# Tuning a nanobody against a DUF402 protein

The target was a DUF402 domain-containing protein from the Terrabacteria group, possibly a single domain of it. Its site combined a strand with accessible backbone groups and helices bearing both charged and hydrophobic side chains.

Target sequence: MTVVKLAPGGAEVTRYPGVVVEAGAPAPWLAVEARWVNRLVELDGLRFETGDTLHEFFSPHDWFNAFAVFSPDGRLRGWYANVTHPATLDQATDPPTLYWHDLFLDVVALPGGALTVRDEDELAEANLAATDLTLHARIVATCDEILRRVSVRAFPFNHATQ

Starting nanobody: QVQLQESGGGLVMTGGSLRLSCAVSGRTISLFNMAWFRQAPGKEREFVSGMGRSGDISYSADSVKDRFTISRDKTKNTVYLQMNSLKPEDTAVYYCAAVEPGGSYEVTSSESYSYWGQGTQVTVSS

A model of the two together, with the target as the first chain:
Amino acid sequence: MTVVKLAPGGAEVTRYPGVVVEAGAPAPWLAVEARWVNRLVELDGLRFETGDTLHEFFSPHDWFNAFAVFSPDGRLRGWYANVTHPATLDQATDPPTLYWHDLFLDVVALPGGALTVRDEDELAEANLAATDLTLHARIVATCDEILRRVSVRAFPFNHATQ
Amino acid sequence: QVQLQESGGGLVMTGGSLRLSCAVSGRTISLFNMAWFRQAPGKEREFVSGMGRSGDISYSADSVKDRFTISRDKTKNTVYLQMNSLKPEDTAVYYCAAVEPGGSYEVTSSESYSYWGQGTQVTVSS
Repeated sequence: MTVVKLAPGGAEVTRYPGVVVEAGAPAPWLAVEARWVNRLVELDGLRFETGDTLHEFFSPHDWFNAFAVFSPDGRLRGWYANVTHPATLDQATDPPTLYWHDLFLDVVALPGGALTVRDEDELAEANLAATDLTLHARIVATCDEILRRVSVRAFPFNHATQ
Repeated sequence: QVQLQESGGGLVMTGGSLRLSCAVSGRTISLFNMAWFRQAPGKEREFVSGMGRSGDISYSADSVKDRFTISRDKTKNTVYLQMNSLKPEDTAVYYCAAVEPGGSYEVTSSESYSYWGQGTQVTVSS
């Protein structure tokens, strides 16, 4: 499977290989395993290190995804969740292609329950509250839903502890 | 500036109901994640129920989630806590709290909230 990230404006940001896995994702969610191959990145206490395994959860209906990040020894580092359009799957490509279309806000969630909402300034600069109120309301409500799921340890933020 | 004012506290019998109100002034309630906390004598302030700034998503502590419901009315710029099936253990001062999201945040931590009301006393008698 090829995974493609789109910027809020629709431009392709990156693409990477992933393998569909059984990671306890309830239907209609899809779990994709990917490898972090880039240099170390740290975002609000969440580290992405070369060789880390990501379990990436995508939904065709919900307006977010979530990435569980594992060290090479299988220890959970935390979650990175993106507010997005619902994921789309193109099965006409070989391999199939999964698209996720980023919508500004991201949430870092650490195993202890601490979380950080990221990129509020980018959302404000997009001026959607004046130009597309329906989309703006969706983004804000989806961010709230991510916060709720983290707070009560609902799927996908209950994933990964054996 | 932003001010929060609670009302609706009082004395109620076990099994009874109360509705708390928190009027917000200075800025629109839709800018904030809102929460109710409570503090019983000799105890730390604890999370009760919260609502995200969209107004569509709410969550509550396990001890109250089947009995308490947070809601809001944007036209009155007011948040509510409907408390049903009250128990003596619910006796506390109830506080309304608000935070504009962004940066580090923990929903159940009182330290995450920037604005606080003065509190309203709820007493549940047996």

Numbering runs sequentially along each chain, not by an antibody scheme. All structures and binding outcomes here were in silico predictions, not measurements.

Initially, the binder's CDR2 loop lay against target V140, A141, D144, E145 and R148 and reached E120, while CDR3 followed the target strand from G113 to V117. Each variant was made from the best design so far, called the baseline.

## 1. G102→K

The verdict on G102→K was weaker predicted binding than the start. This CDR3 glycine had only grazed target V117 and E120, and with lysine there was no reliable pose. Despite the nearby acid, the loop may have had no room for a long side chain.

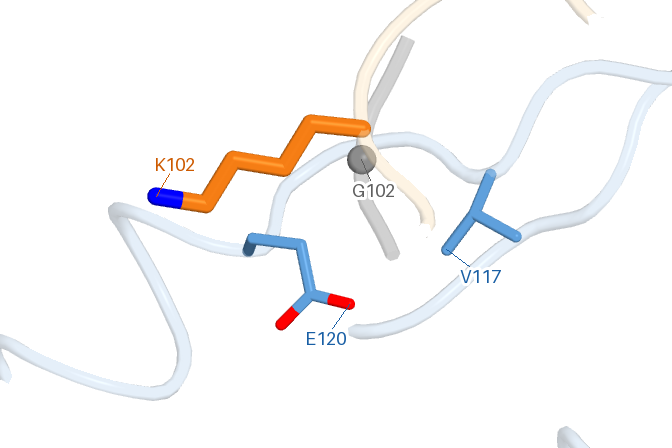
G102→K near target V117 and E120, with the old side chain gray, the new one orange and target residues blue. Only one of the repeated predictions is pictured each time, with dashes for its possible hydrogen bonds; the description keeps to bonds found in a majority of the models.

## 2. R53→D

Carrying R53→D, the binder was predicted to bind worse than the baseline. The CDR2 arginine had formed a salt bridge with target E120 and rested against V140. Aspartate could not be placed with confidence, plausibly because it turned attraction into repulsion.

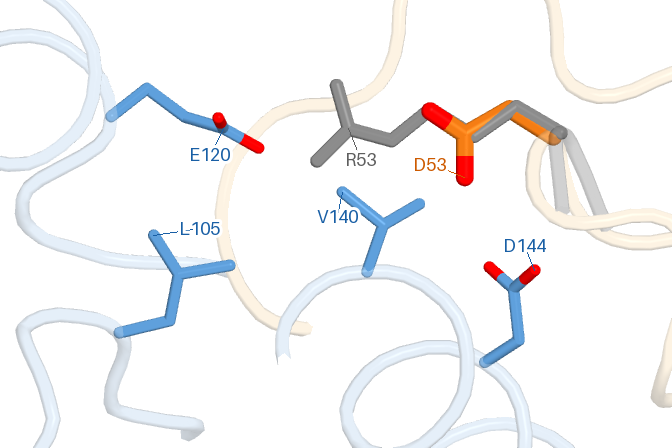
R53→D laid onto the earlier pose, with target L105, E120, V140 and D144.

## 3. I57→S

When I57→S went into CDR2, predicted affinity rose sharply. Isoleucine had lain against target D144, E145 and R148. Serine still touched D144 and R148 and hydrogen-bonded to E145, suggesting that a small polar group suited this charged patch.

The pose also shifted. Binder Y59 moved from target R148 to L147, and framework D62 gained a salt bridge with target R153, although binder K65 came near that same positive charge. Backbone hydrogen bonds from binder R53 to target D144 and binder Y105 to target L115 were lost. This variant became the baseline.

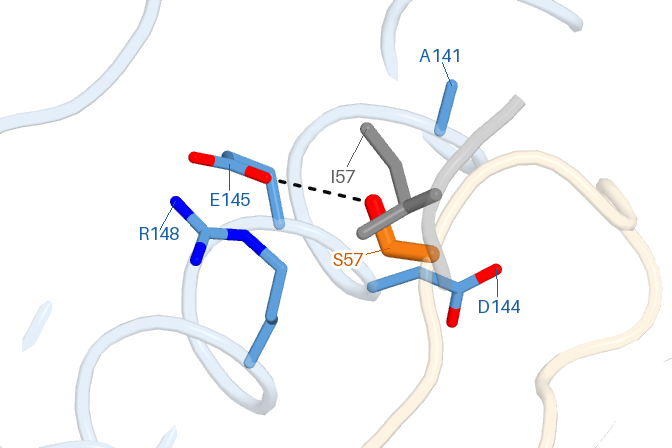
I57→S with target A141, D144, E145 and R148.

## 4. E106→R

Per the model, E106→R probably lowered affinity greatly. The CDR3 glutamate had brushed target A114, L115 and T116, while arginine left the pose uncertain. Its length or positive charge may have been unsuitable beside the strand.

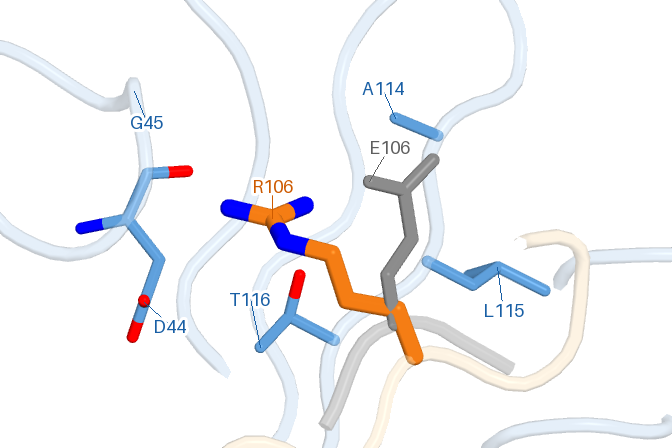
E106→R laid onto the earlier pose, with target D44, G45, A114, L115 and T116.

## 5. S57→V/E106→D

The pair S57→V/E106→D was computed to destabilize binding strongly, and no dependable pose emerged. Valine lacked the hydroxyl that had bonded to target E145, while aspartate shortened the acid beside the target strand. Their effects could not be separated.

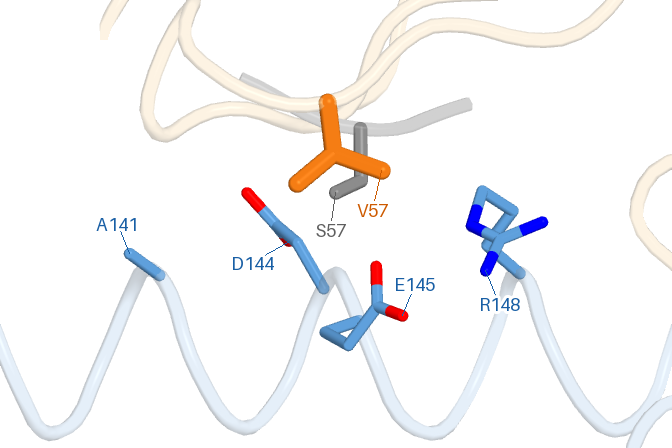
S57→V with target A141, D144, E145 and R148.

## 6. G52→V

With G52→V, the binder was expected to bind far worse than the baseline. This CDR2 glycine had made only glancing contact with target D144. Valine gave no trustworthy placement, perhaps because the loop needed glycine's small size or backbone freedom.

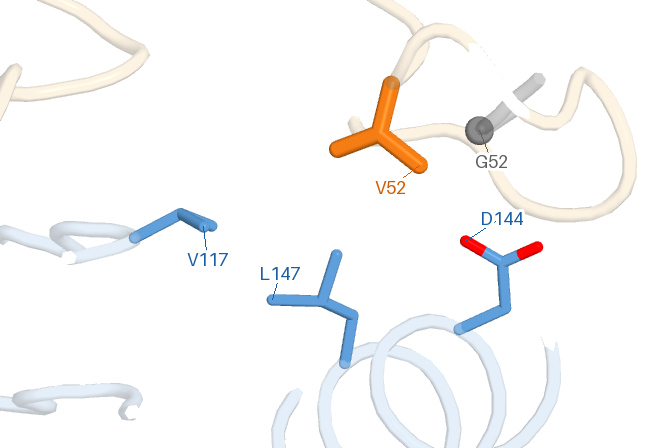
G52→V with target V117, D144 and L147.

## 7. S58→D

Putting S58→D into CDR2 made predicted affinity fall steeply. Both residues only skimmed target R148 and S151, so the acid gained no salt bridge. Meanwhile, binder S57 lost its hydrogen bond to target E145, and binder V107 lost contact with target L147, suggesting an indirect cost.

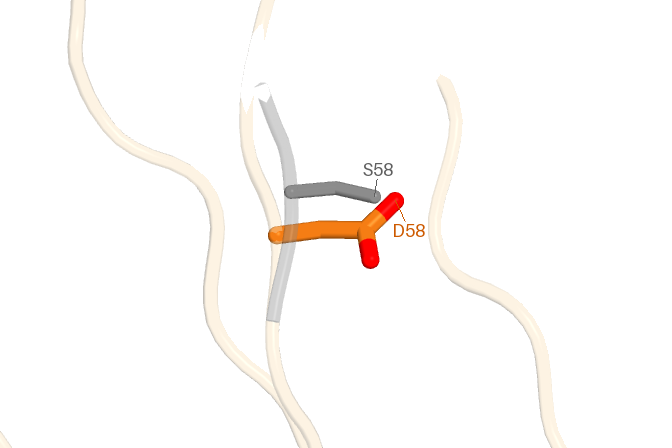
S58→D, with no target residue close enough to draw.

## 8. S57→E/P101→H

The model indicated that S57→E/P101→H probably cut affinity severely. Binder E57 formed a salt bridge with target R148, but replaced the hydrogen bond to E145 with a close approach of like charges. In CDR3, proline had touched target E120, whereas histidine touched A124.

New hydrogen bonds, from binder N33 to target E120 and binder G102 to target D121, did not rescue the variant. Repulsion may have contributed, but neither change was tested alone.

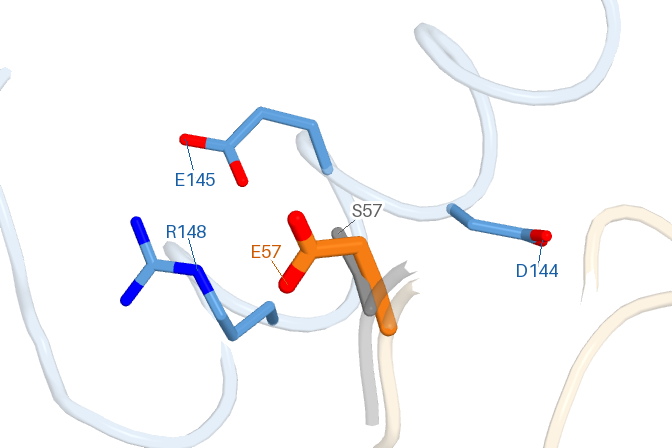
S57→E with target D144, E145 and R148.

## 9. G52→A

For G52→A, the computed verdict was much weaker binding. Adding just a methyl group near target D144 left the pose unresolved. Together with the valine result, this suggested that glycine mattered for the shape or close fit of CDR2.

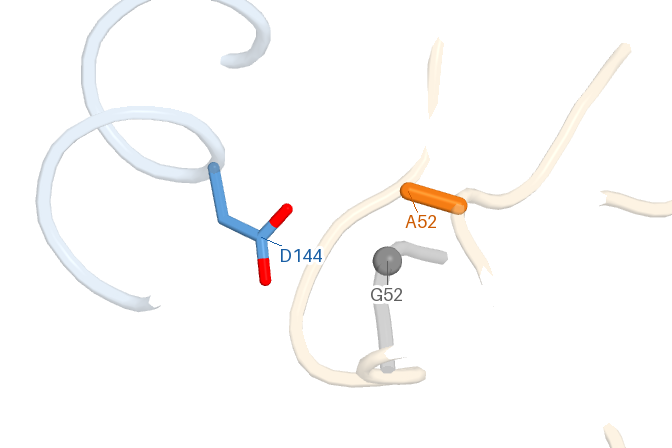
G52→A with target D144.

## 10. S57→D

Carrying S57→D, the binder was modelled as binding far worse than the baseline, with no settled pose. Serine could donate a hydrogen bond to target E145. Aspartate ordinarily cannot, and its charge was probably unwelcome beside target D144 and E145.

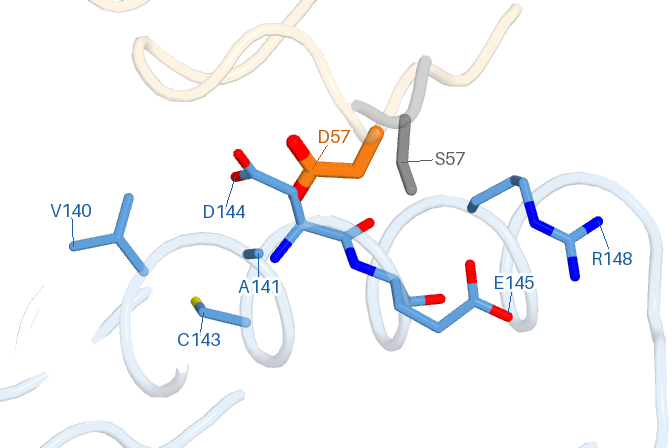
S57→D laid onto the earlier pose, with target V140, A141, C143, D144, E145 and R148.

## 11. Y105→L

When Y105→L entered CDR3, predicted affinity dropped sharply. Tyrosine had lain against target V117 while their backbones shared a hydrogen bond. Leucine could not be positioned reliably, so the aromatic ring may have helped hold that pairing in place.

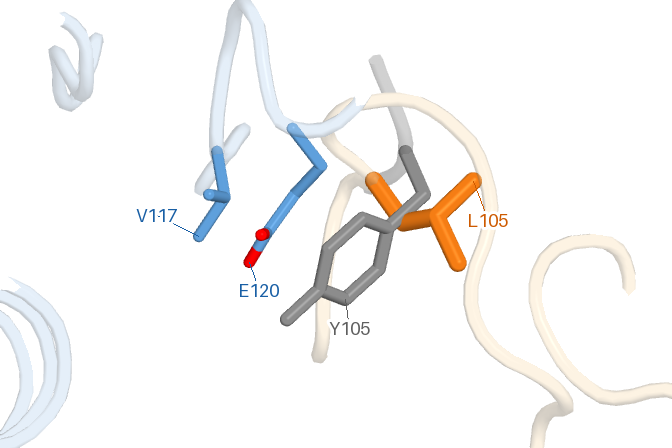
Y105→L laid onto the earlier pose, with target V117 and E120.

## 12. V99→L

According to the model, V99→L probably boosted affinity. Neither residue at this CDR3 position touched the target consistently. However, binder S104 gained hydrogen bonds to target D44 and the V117 backbone, and binder Y105 gained one to target E120, while binder S54 lost contact with target V140. The larger side chain may have adjusted the loop from within. This variant became the baseline.

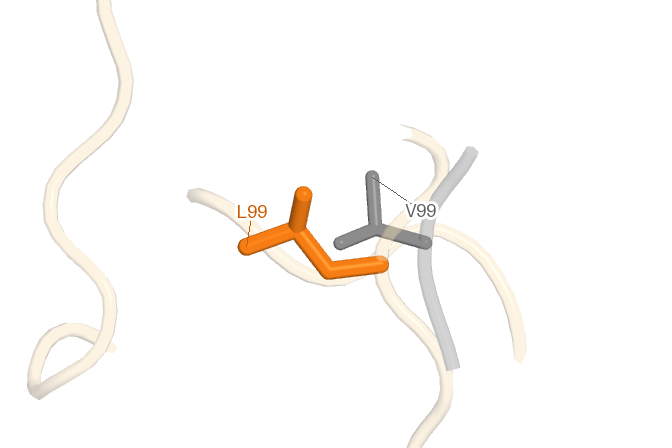
V99→L, with no target residue near enough to show.

## 13. E106→T

The change E106→T was predicted to stabilize binding. Where glutamate had scarcely met the target strand, threonine hydrogen-bonded to its T116. Threonine is short and favors extended backbones, both plausible advantages here. The change was carried forward.

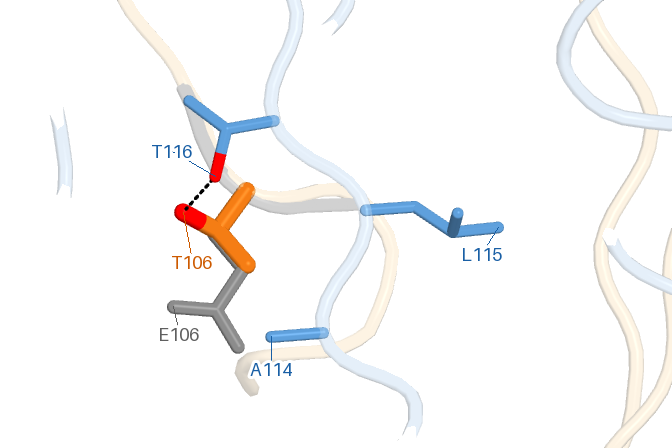
E106→T with target A114, L115 and T116.

## 14. S57→Q/V107→M

Bearing S57→Q/V107→M, the binder was expected to bind much worse than the baseline. Glutamine hydrogen-bonded to target R148 as well as E145. Methionine in CDR3 kept valine's backbone bond to target L115 and its contact with L147, but no longer nestled against L115.

Binder S104 also lost its bonds to target D44 and V117, and binder S54 lost contact with target A141. These losses may have outweighed the local gain, though neither change could be blamed individually.

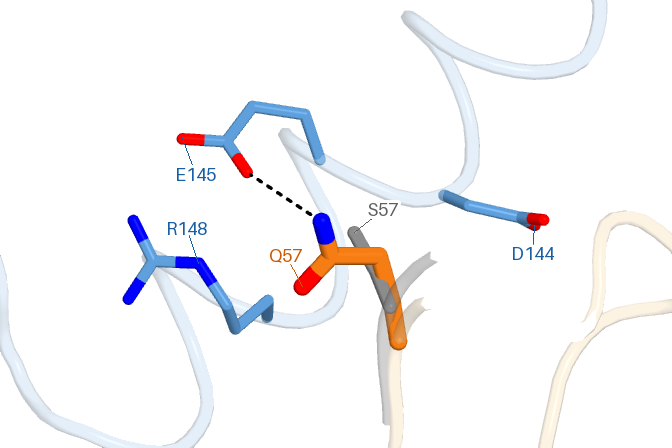
S57→Q with target D144, E145 and R148.

## 15. G102→S/T108→N

Introducing G102→S/T108→N into CDR3 raised predicted affinity. Serine only lightly touched target E120 and D121. Asparagine preserved threonine's packing and hydrogen bond with target L115 and also bonded to the backbone of target G113.

Nearby, the backbone of binder G103 gained a hydrogen bond to target D121, and binder T106 settled against target A114. Either change could have been responsible, and both entered the baseline.

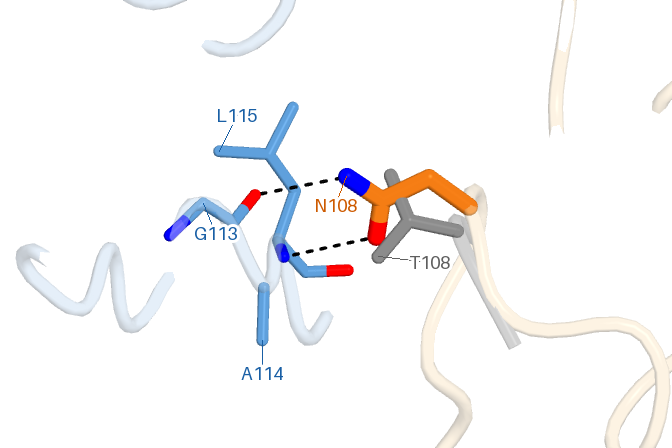
T108→N with target G113, A114 and L115.

## 16. T106→F

Per the model, T106→F probably reduced affinity greatly, and the pose became uncertain. Threonine had touched target A114 and hydrogen-bonded to T116. Phenylalanine offered no hydroxyl, and its ring was perhaps too bulky for the space.

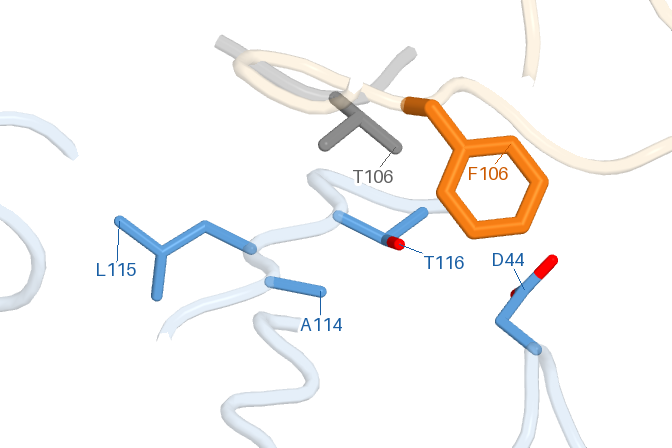
T106→F with target D44, A114, L115 and T116.

## The final design and what the target wanted

The best design carried I57→S/V99→L/G102→S/E106→T/T108→N and was predicted to bind far better than the start, with a confidently modelled interface.

Final nanobody: QVQLQESGGGLVMTGGSLRLSCAVSGRTISLFNMAWFRQAPGKEREFVSGMGRSGDSSYSADSVKDRFTISRDKTKNTVYLQMNSLKPEDTAVYYCAALEPSGSYTVNSSESYSYWGQGTQVTVSS

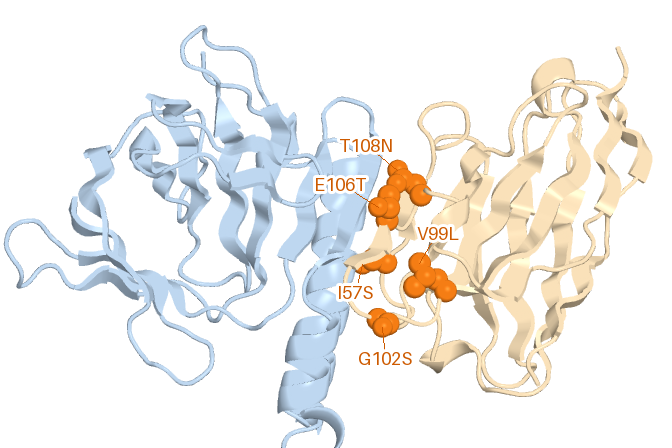
The whole final complex, with the target pale blue, the binder pale orange and side chains that differ from the start as orange spheres.

In CDR2, the predictions favored glycine at 52, arginine at 53 to pair with target E120, and a small neutral hydrogen-bond donor at 57 facing target E145. Binder S54, Y59 and framework D62 added contacts with target D144, L147 and R153, respectively, but were never varied.

In CDR3, they favored backbone pairing with the target strand, supported by tyrosine at 105 and threonine at 106, with leucine at 99 apparently helping indirectly. Valine at 107 was retained, and serine at 102 and asparagine at 108 were favored as a pair.

The predictions argued against acids at binder positions 53, 57 and 58, added bulk at 52, lysine at 102, leucine at 105 and large side chains at 106. Overall, they favored compact polar groups that added hydrogen bonds while preserving the fit of both loops.